The starting design is a 75-residue minibinder that lays its second and third helices against its target, a NimC/NimA family protein from Bacillota.

Target sequence: MSQIYNFIKECGTFFVLTFNNDFPAGRPFGAIMEYNNNLYISTSDTKSVYKQLAKHNKIQIVALKNGTRDWVRVSGIATECVDPTIMKRMLEECPVLTKHFSSADAPHYSLFQVEIVNSEFYS

Starting binder: GPTLTRAEEDALIDKLVNGIMRLAKNQPDEVPRALLQRGRQELTSEGFDADVIVRFRREFMRQDRERRAAEAAAQ

Predicted structure:
């Protein structure tokens, strides 16, 4: 677990891929936390990615280390986490999120636990 | 998916969230979390679109925040 988390964190930007009906959808993310052997990512419930994960919870994370050919693909299951303690921890560990979410009680703030099913490193 | 009016969707959402809050009273915090998960699974299996699921989630979060604040004040 920590190897995957550390790699993605070093990349800075990573891409979250979701089912979107007939086409895959992908977009950049910048915040990630490892906690209790799971990954955590955050979005707003106003975003299409939230709706896509609510409909189909399979996810991929793709991250490329800048300036290299080293990258990872992580396949996982995303389940919304509504535990206020974990939601607060995410804001503390990823303070860039406070630009959009002032506290764990911010009305559109959402957090997803990602259980890793598979990971593949490439170079 | 189901052909409900907006008012019927709102009534369904209210019923689901109010039910969750009644069952969650004086229970550990994982109880309302599990009930939210079950409610979303049920809405998905019945073919409700994502807009209904998001509105259900928003109402849950609003009432859960109020519930937790009331419990903290009672201590």

From helix 2, the binder's Arg33 and Arg40 form salt bridges with target Asp83 and Glu80, respectively, while Leu36 rests on target Val82. From helix 3, Arg57 pairs with target Asp45 and Glu80, Arg58 also reaches Asp45, and Val54, Phe60 and Met61 supply nonpolar contacts. All structures and effects described here are computed, not measured, so real binding may differ.

If Arg57→Lys were the only difference from the starting binder, would predicted binding remain the same?

No, it would decrease, so the start remains the running best. Lysine keeps the salt bridges to target Asp45 and Glu80, but trades a hydrogen bond to the backbone of target Tyr109 for one to Ser110. Arginine's longer reach and flat tip may fit this site better.

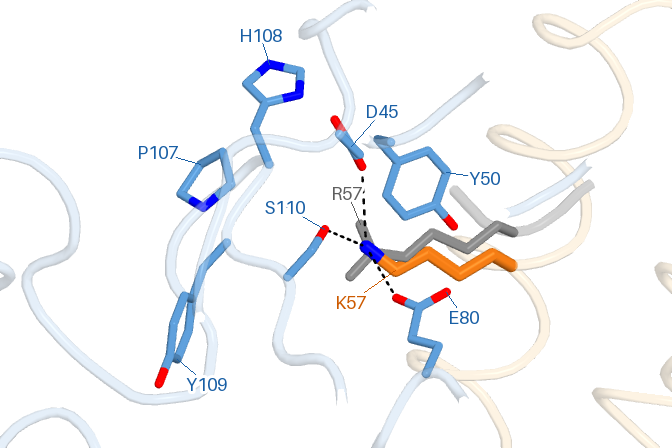
Arg57→Lys, with the old side chain in gray, the new one in orange and target residues, including Asp45, Glu80 and Tyr109, in blue. Only one of the repeated predictions is pictured each time, with dashes for its possible hydrogen bonds; only those that persist from model to model count as bonds in the text.

Does Glu30→Ser disrupt the binder's predicted association with the target?

No, association is expected to improve, and Ser30 is carried forward. Neither side chain at this helix 2 position holds a steady contact with the target, so the contacts do not explain the gain. Removing a negative charge might help against an acidic surface.

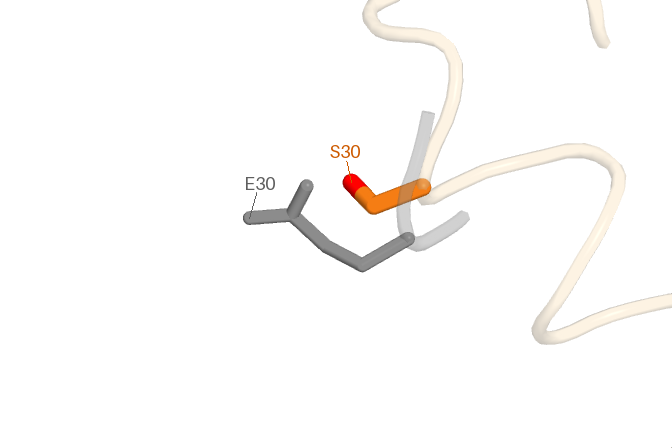
Glu30→Ser, with no target residue near enough to draw.

Does the Gln37→Val mutant bind more tightly or more loosely than the running best in the model?

More loosely, the model predicts. On helix 2, Gln37 hydrogen-bonds to the backbone of target Glu80. Valine is shorter, has no polar group on its side chain and makes no lasting contact, so the lost bond is a likely cause.

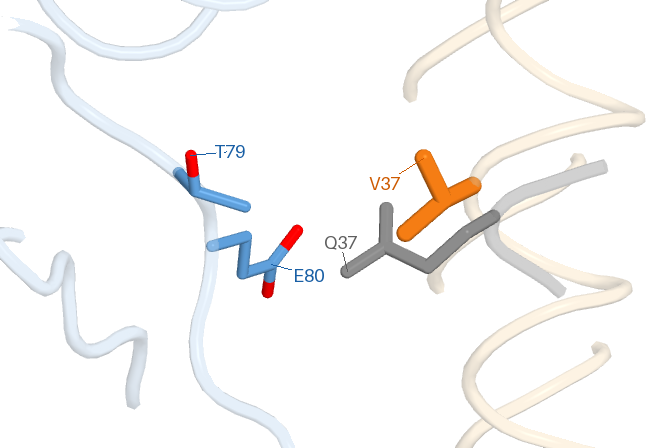
Gln37→Val beside target Thr79 and Glu80.

If Glu46→Arg were the only change to the running best, would computed binding stay the same?

No, it would fall. Neither residue at this helix 2 position engages the target steadily, and binder Asp51 even gains a salt bridge to target Lys51. The contacts leave the loss unexplained, but making the binder more positive is evidently no general recipe.

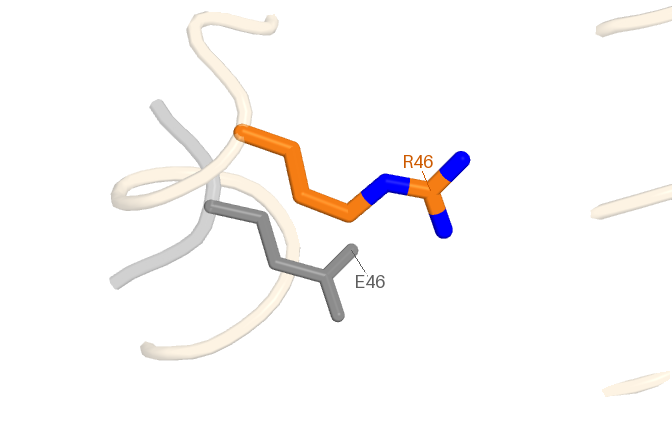
Glu46→Arg, with no target residue within drawing range.

Is Arg57→Ile expected to disrupt association with the target?

Yes, severely. Isoleucine only grazes target Tyr50, Glu80 and Val82, and arginine's salt bridges and backbone hydrogen bond are gone. Binder Arg58 takes up contacts with target Glu80 and Tyr109, while binder Arg40 loses its bridge to Glu80. A short, uncharged side chain seems a poor match for this acidic site.

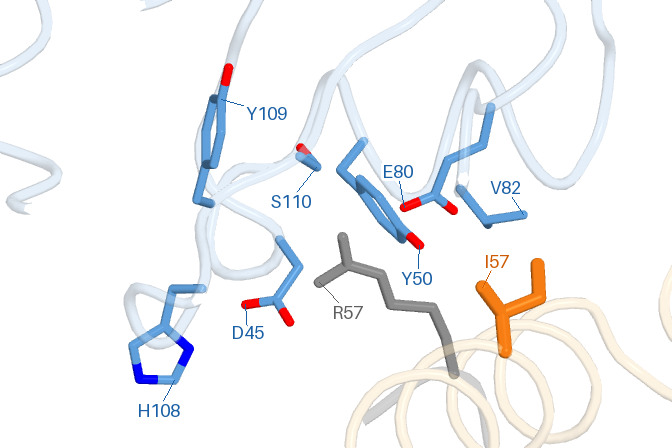
Arg57→Ile among target Asp45, Tyr50, Glu80 and Val82.

Is the Leu36→Tyr mutant predicted to hold the target more tightly or more loosely than the running best?

More tightly, and Tyr36 joins Ser30 in the running best. Tyrosine preserves leucine's contact with target Val82 and adds a hydrogen bond to target Glu80. Its ring and hydroxyl plausibly suit a spot where nonpolar surface borders a carboxylate. Elsewhere, binder Arg40 settles against target Ala54, and binder Asp51 pairs with target Lys51.

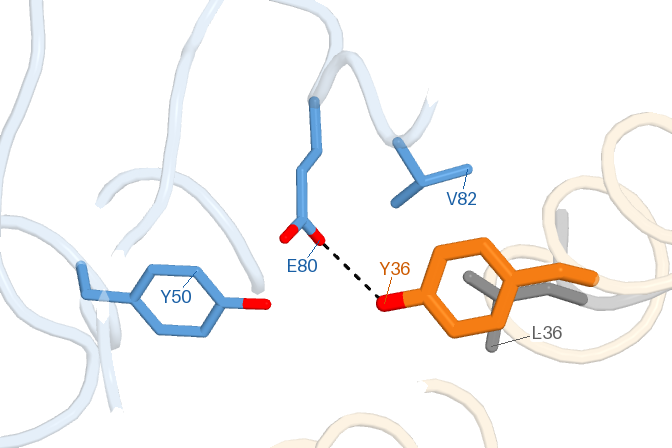
Leu36→Tyr beside target Tyr50, Glu80 and Val82.

Do Arg40→Val and Arg57→Phe together disrupt the modelled association?

Yes, greatly, and the binder can no longer be placed reliably on the target. Both arginines form salt bridges with target Glu80 in the running best, and neither nonpolar replacement can do so. That is a plausible cause, although this mutant cannot divide the blame between its substitutions.

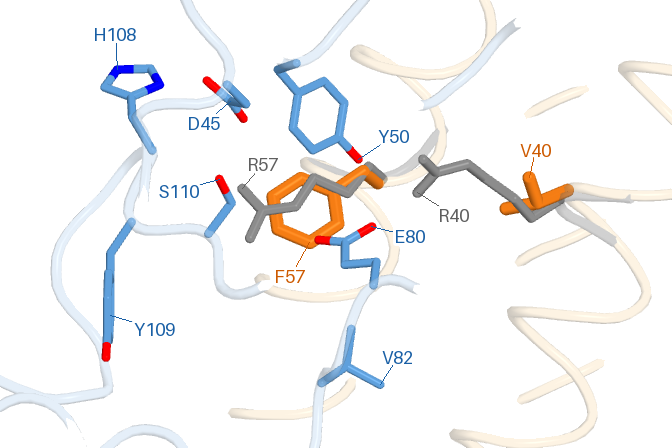
Arg57→Phe and Arg40→Val laid onto the earlier design's pose, near target Asp45, Tyr50 and Glu80.

With Tyr36→Asn as the only difference from the running best, would predicted binding hold steady?

No, it would drop sharply. Asparagine keeps neither the hydrogen bond to target Glu80 nor the contact with Val82, and binder Arg33 shifts from target Asp83 to Pro84 and Asp105. Polarity alone appears insufficient without the reach and surface of the ring.

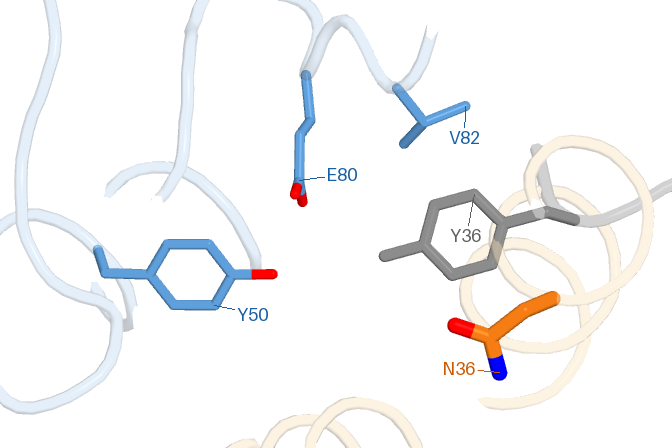
Tyr36→Asn with target Tyr50, Glu80 and Val82.

Does combining Phe48→Tyr with Arg58→Asn disrupt association in the model?

Yes, the predicted association is weaker. Asn58 offers target Asp45 a hydrogen bond in place of arginine's salt bridge and close packing. In the binder's loop, Tyr48 just brushes target Lys55, whereas phenylalanine has no steady partner. The lost charge pair may matter, but neither substitution is tested alone.

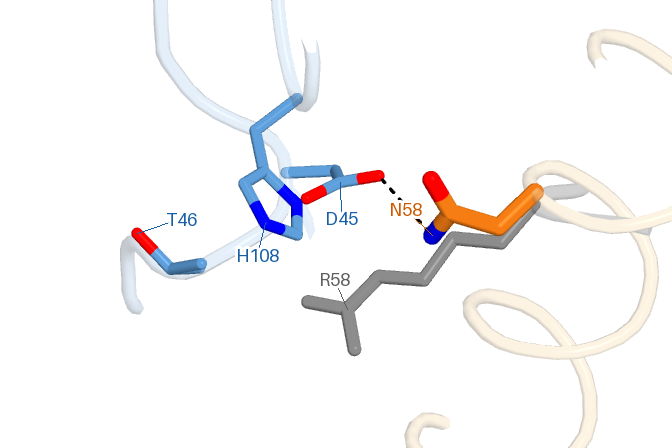
Arg58→Asn near target Asp45, Thr46 and His108.

Should the Tyr36→Ile mutant be expected to bind more tightly or more loosely than the running best?

More loosely, according to the prediction. Isoleucine cannot hydrogen-bond to target Glu80 and only skims Val82, while binder Arg40 lets go of target Tyr50 and Ala54. The penalty is smaller than with asparagine, perhaps because a little nonpolar contact survives.

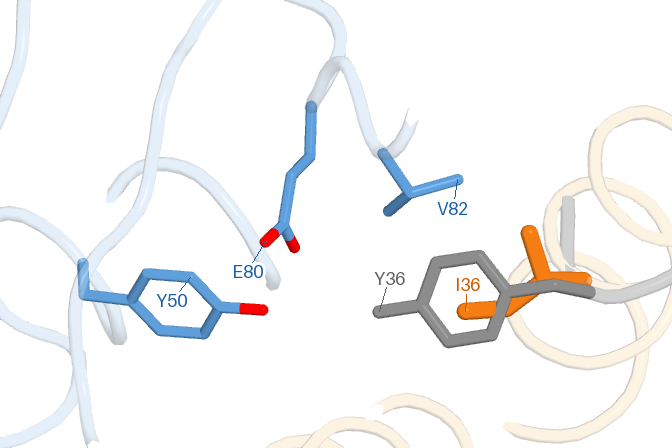
Tyr36→Ile next to target Tyr50, Glu80 and Val82.

If Gly47→Tyr were the sole substitution in the running best, would modelled binding remain the same?

Yes, roughly, and the substitution is not kept. Glycine in this binder loop has no stable target contact, and tyrosine reaches target Lys55 only glancingly. The added bulk seems to lie too far toward the rim to count.

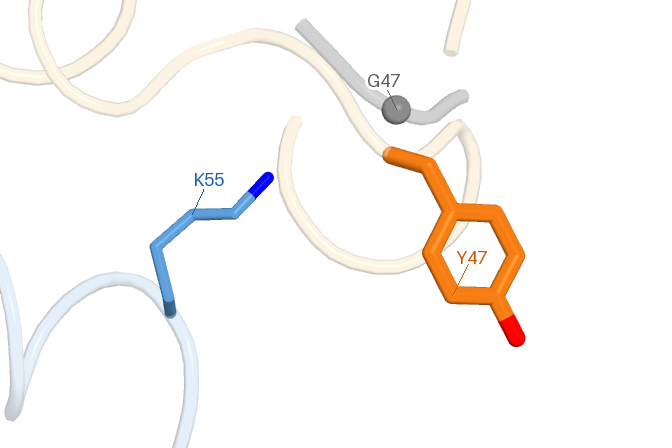
Gly47→Tyr near target Lys55.

Does Arg57→Lys disrupt predicted association now that the binder carries Ser30 and Tyr36?

No, it is about unchanged, though the running best retains arginine. Lysine again bridges target Asp45 and Glu80 and bonds to Ser110, but this time it also keeps the hydrogen bond to the backbone of target Tyr109. That may be why the same substitution is tolerated here but costly in the starting design.

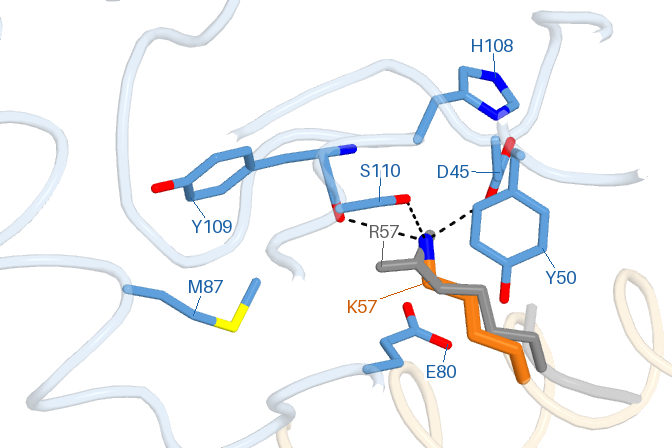
Arg57→Lys among target Asp45, Glu80, Tyr109 and Ser110.

Is a mutant with Arg40→Ser and Arg58→Lys computed to bind more tightly or more loosely than the running best?

Much more loosely. Serine gives up arginine's salt bridge to target Glu80, its hydrogen bond to Tyr50 and its contact with Ala54. Binder Lys58 stays positive but only brushes target Asp45 and His108, and binder Asp51 and Val54 lose hold of target Lys51. Contacts thin out on both helices, so either substitution could contribute.

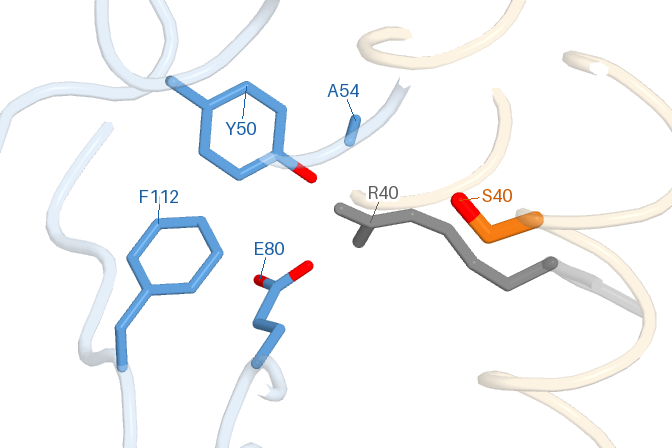
Arg40→Ser beside target Tyr50, Ala54, Glu80 and Phe112.

If the running best differed only by Arg57→Tyr, would expected binding be the same?

No, it would decrease steeply, and the model finds no trustworthy arrangement for the complex. Tyrosine can donate a hydrogen bond but has no positive charge for target Asp45 and Glu80. Taken with the isoleucine and lysine mutants, this suggests that the site calls for a flexible, positive side chain.

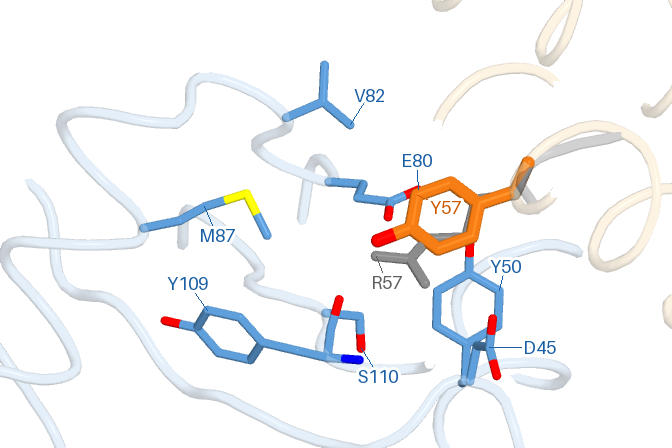
Arg57→Tyr laid onto the earlier design's pose, among target Asp45, Tyr50, Glu80 and Tyr109.

Do Asp49→Leu and Arg57→Lys jointly disrupt the computed association?

Yes, they weaken it. Lys57 maintains the salt bridges to target Asp45 and Glu80, and binder loop position 49 has no steady target contact before or after. Since lysine alone is about neutral in this background, the loss probably comes from Leu49 or the combination, for reasons the contacts do not reveal.

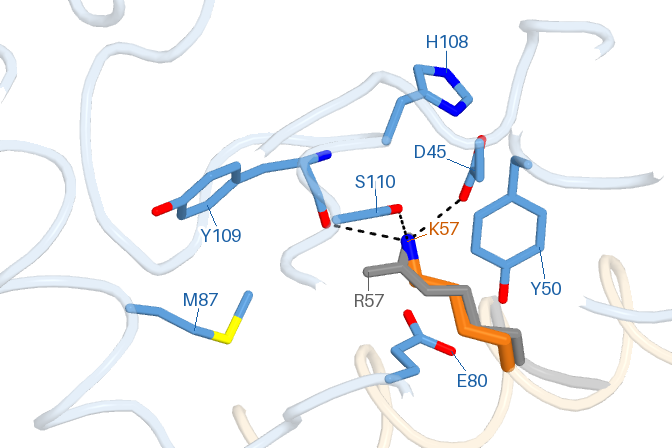
Arg57→Lys with target Asp45, Tyr50, Glu80 and Ser110.

Would Arg33→Met with Val54→Glu give tighter or looser predicted binding than the running best?

Far looser, with no dependable placement of the binder. Methionine cannot reproduce Arg33's salt bridge to target Asp83. Binder Val54 lies against target Asp45, Tyr50 and Lys51, so a glutamate there could be repelled by Asp45. Both explanations are inferences, and their shares are unknown.

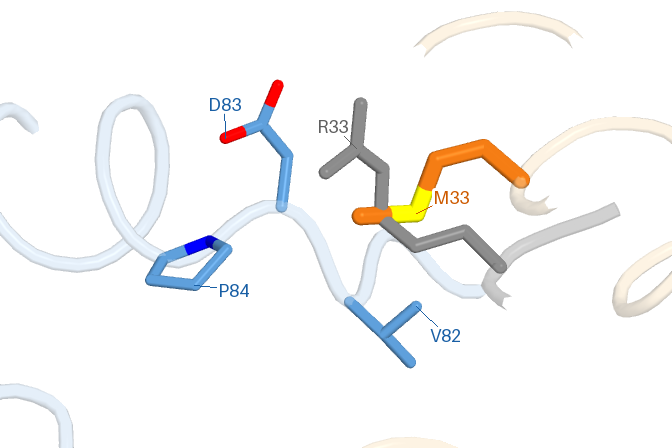
Arg33→Met near target Val82, Asp83 and Pro84.

Would predicted binding stay level if Met61→Phe were the only change?

No, it would decline. Methionine touches target Val82 and Met87, whereas phenylalanine keeps only Val82. Despite some new contacts along helix 2, binder Tyr36 loses its hydrogen bond to target Glu80, and binder Arg33 its bridge to target Asp83. The rigid ring may nudge the binder out of a fit that flexible methionine allows.

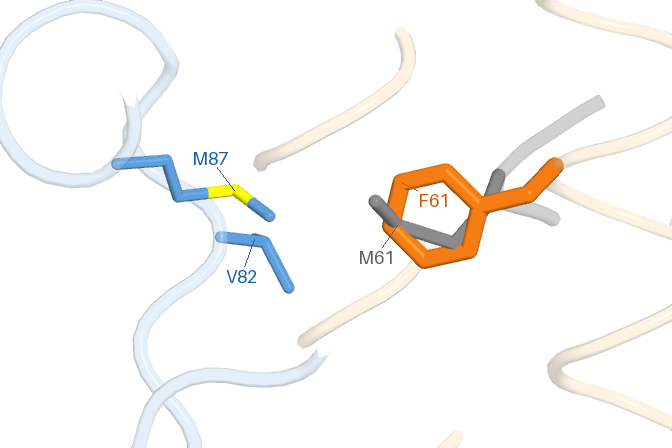
Met61→Phe beside target Val82 and Met87.

Does Tyr36→Arg disrupt the binder's modelled association with the target?

Yes, strongly. Arginine still lies against target Val82 and forms a salt bridge with Glu80, so its own contacts do not account for the drop. However, binder Gln37 loses its bond to the Glu80 backbone, and binder Asp51 its bridge to target Lys51. Another positive charge may crowd a carboxylate already served by binder Arg40 and Arg57.

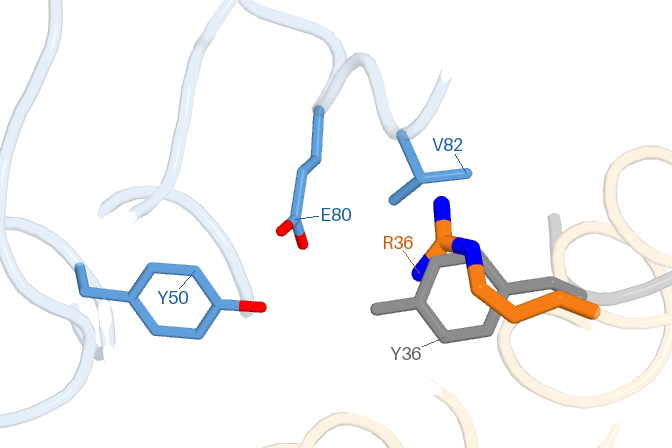
Tyr36→Arg near target Tyr50, Glu80 and Val82.

Is the mutant carrying Arg33→Ala and Arg40→Phe predicted to bind more tightly or more loosely than the running best?

More tightly, and both substitutions are kept. The arginines' salt bridges to target Asp83 and Glu80 disappear, but Ala33 still sits against target Val82 and Asp83, and Phe40 against target Ala54. Binder Asp29 and Gln37 gain contacts with target Pro84 and Thr79, respectively, and binder Arg57 adds a hydrogen bond to target Ser110. Helix 2 may seat more snugly, though neither substitution can be credited alone.

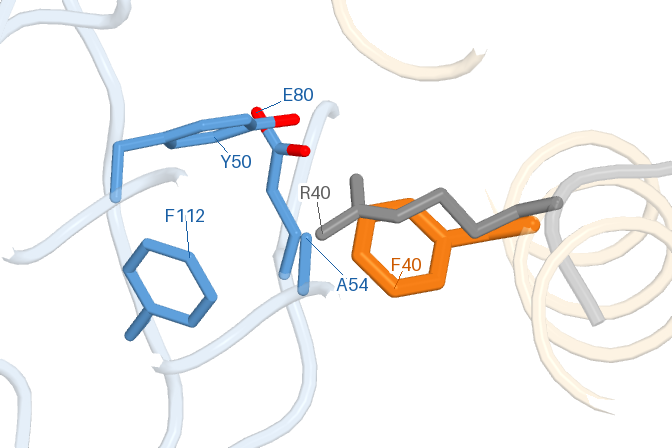
Arg40→Phe with target Tyr50, Ala54, Glu80 and Phe112.

The best design overall carries Glu30→Ser, Arg33→Ala, Leu36→Tyr and Arg40→Phe. It is predicted to bind far better than the start, and its interface is modelled with confidence.

Final binder: GPTLTRAEEDALIDKLVNGIMRLAKNQPDSVPAALYQRGFQELTSEGFDADVIVRFRREFMRQDRERRAAEAAAQ

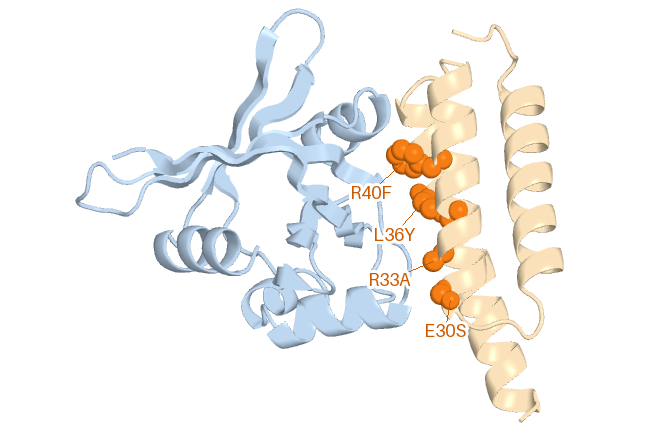
The whole final complex, with the target in pale blue, the binder in pale orange and the side chains that differ from the start as orange spheres.

Against this target, the predictions favor a long, positive side chain at binder position 57, between target Asp45 and Glu80. Arginine is the safer choice, and lysine matches it only in some settings. On the same helix, they favor flexible Met61 against target Val82 and Met87. The best design also keeps Phe60 on target Val82, Val54 on target Tyr50 and Lys51, and Arg58 paired with target Asp45, although none of these is varied alone.

On helix 2, the predictions favor tyrosine at 36, which both covers target Val82 and bonds to Glu80, glutamine at 37 for the Glu80 backbone, and serine over glutamate at 30. Small Ala33 and bulky Phe40 are favored as a pair, so not every salt bridge needs preserving. The changes to avoid are uncharged residues at 57, short or positive ones at 36, valine at 37, phenylalanine at 61, and positive charge added merely because the target site is acidic.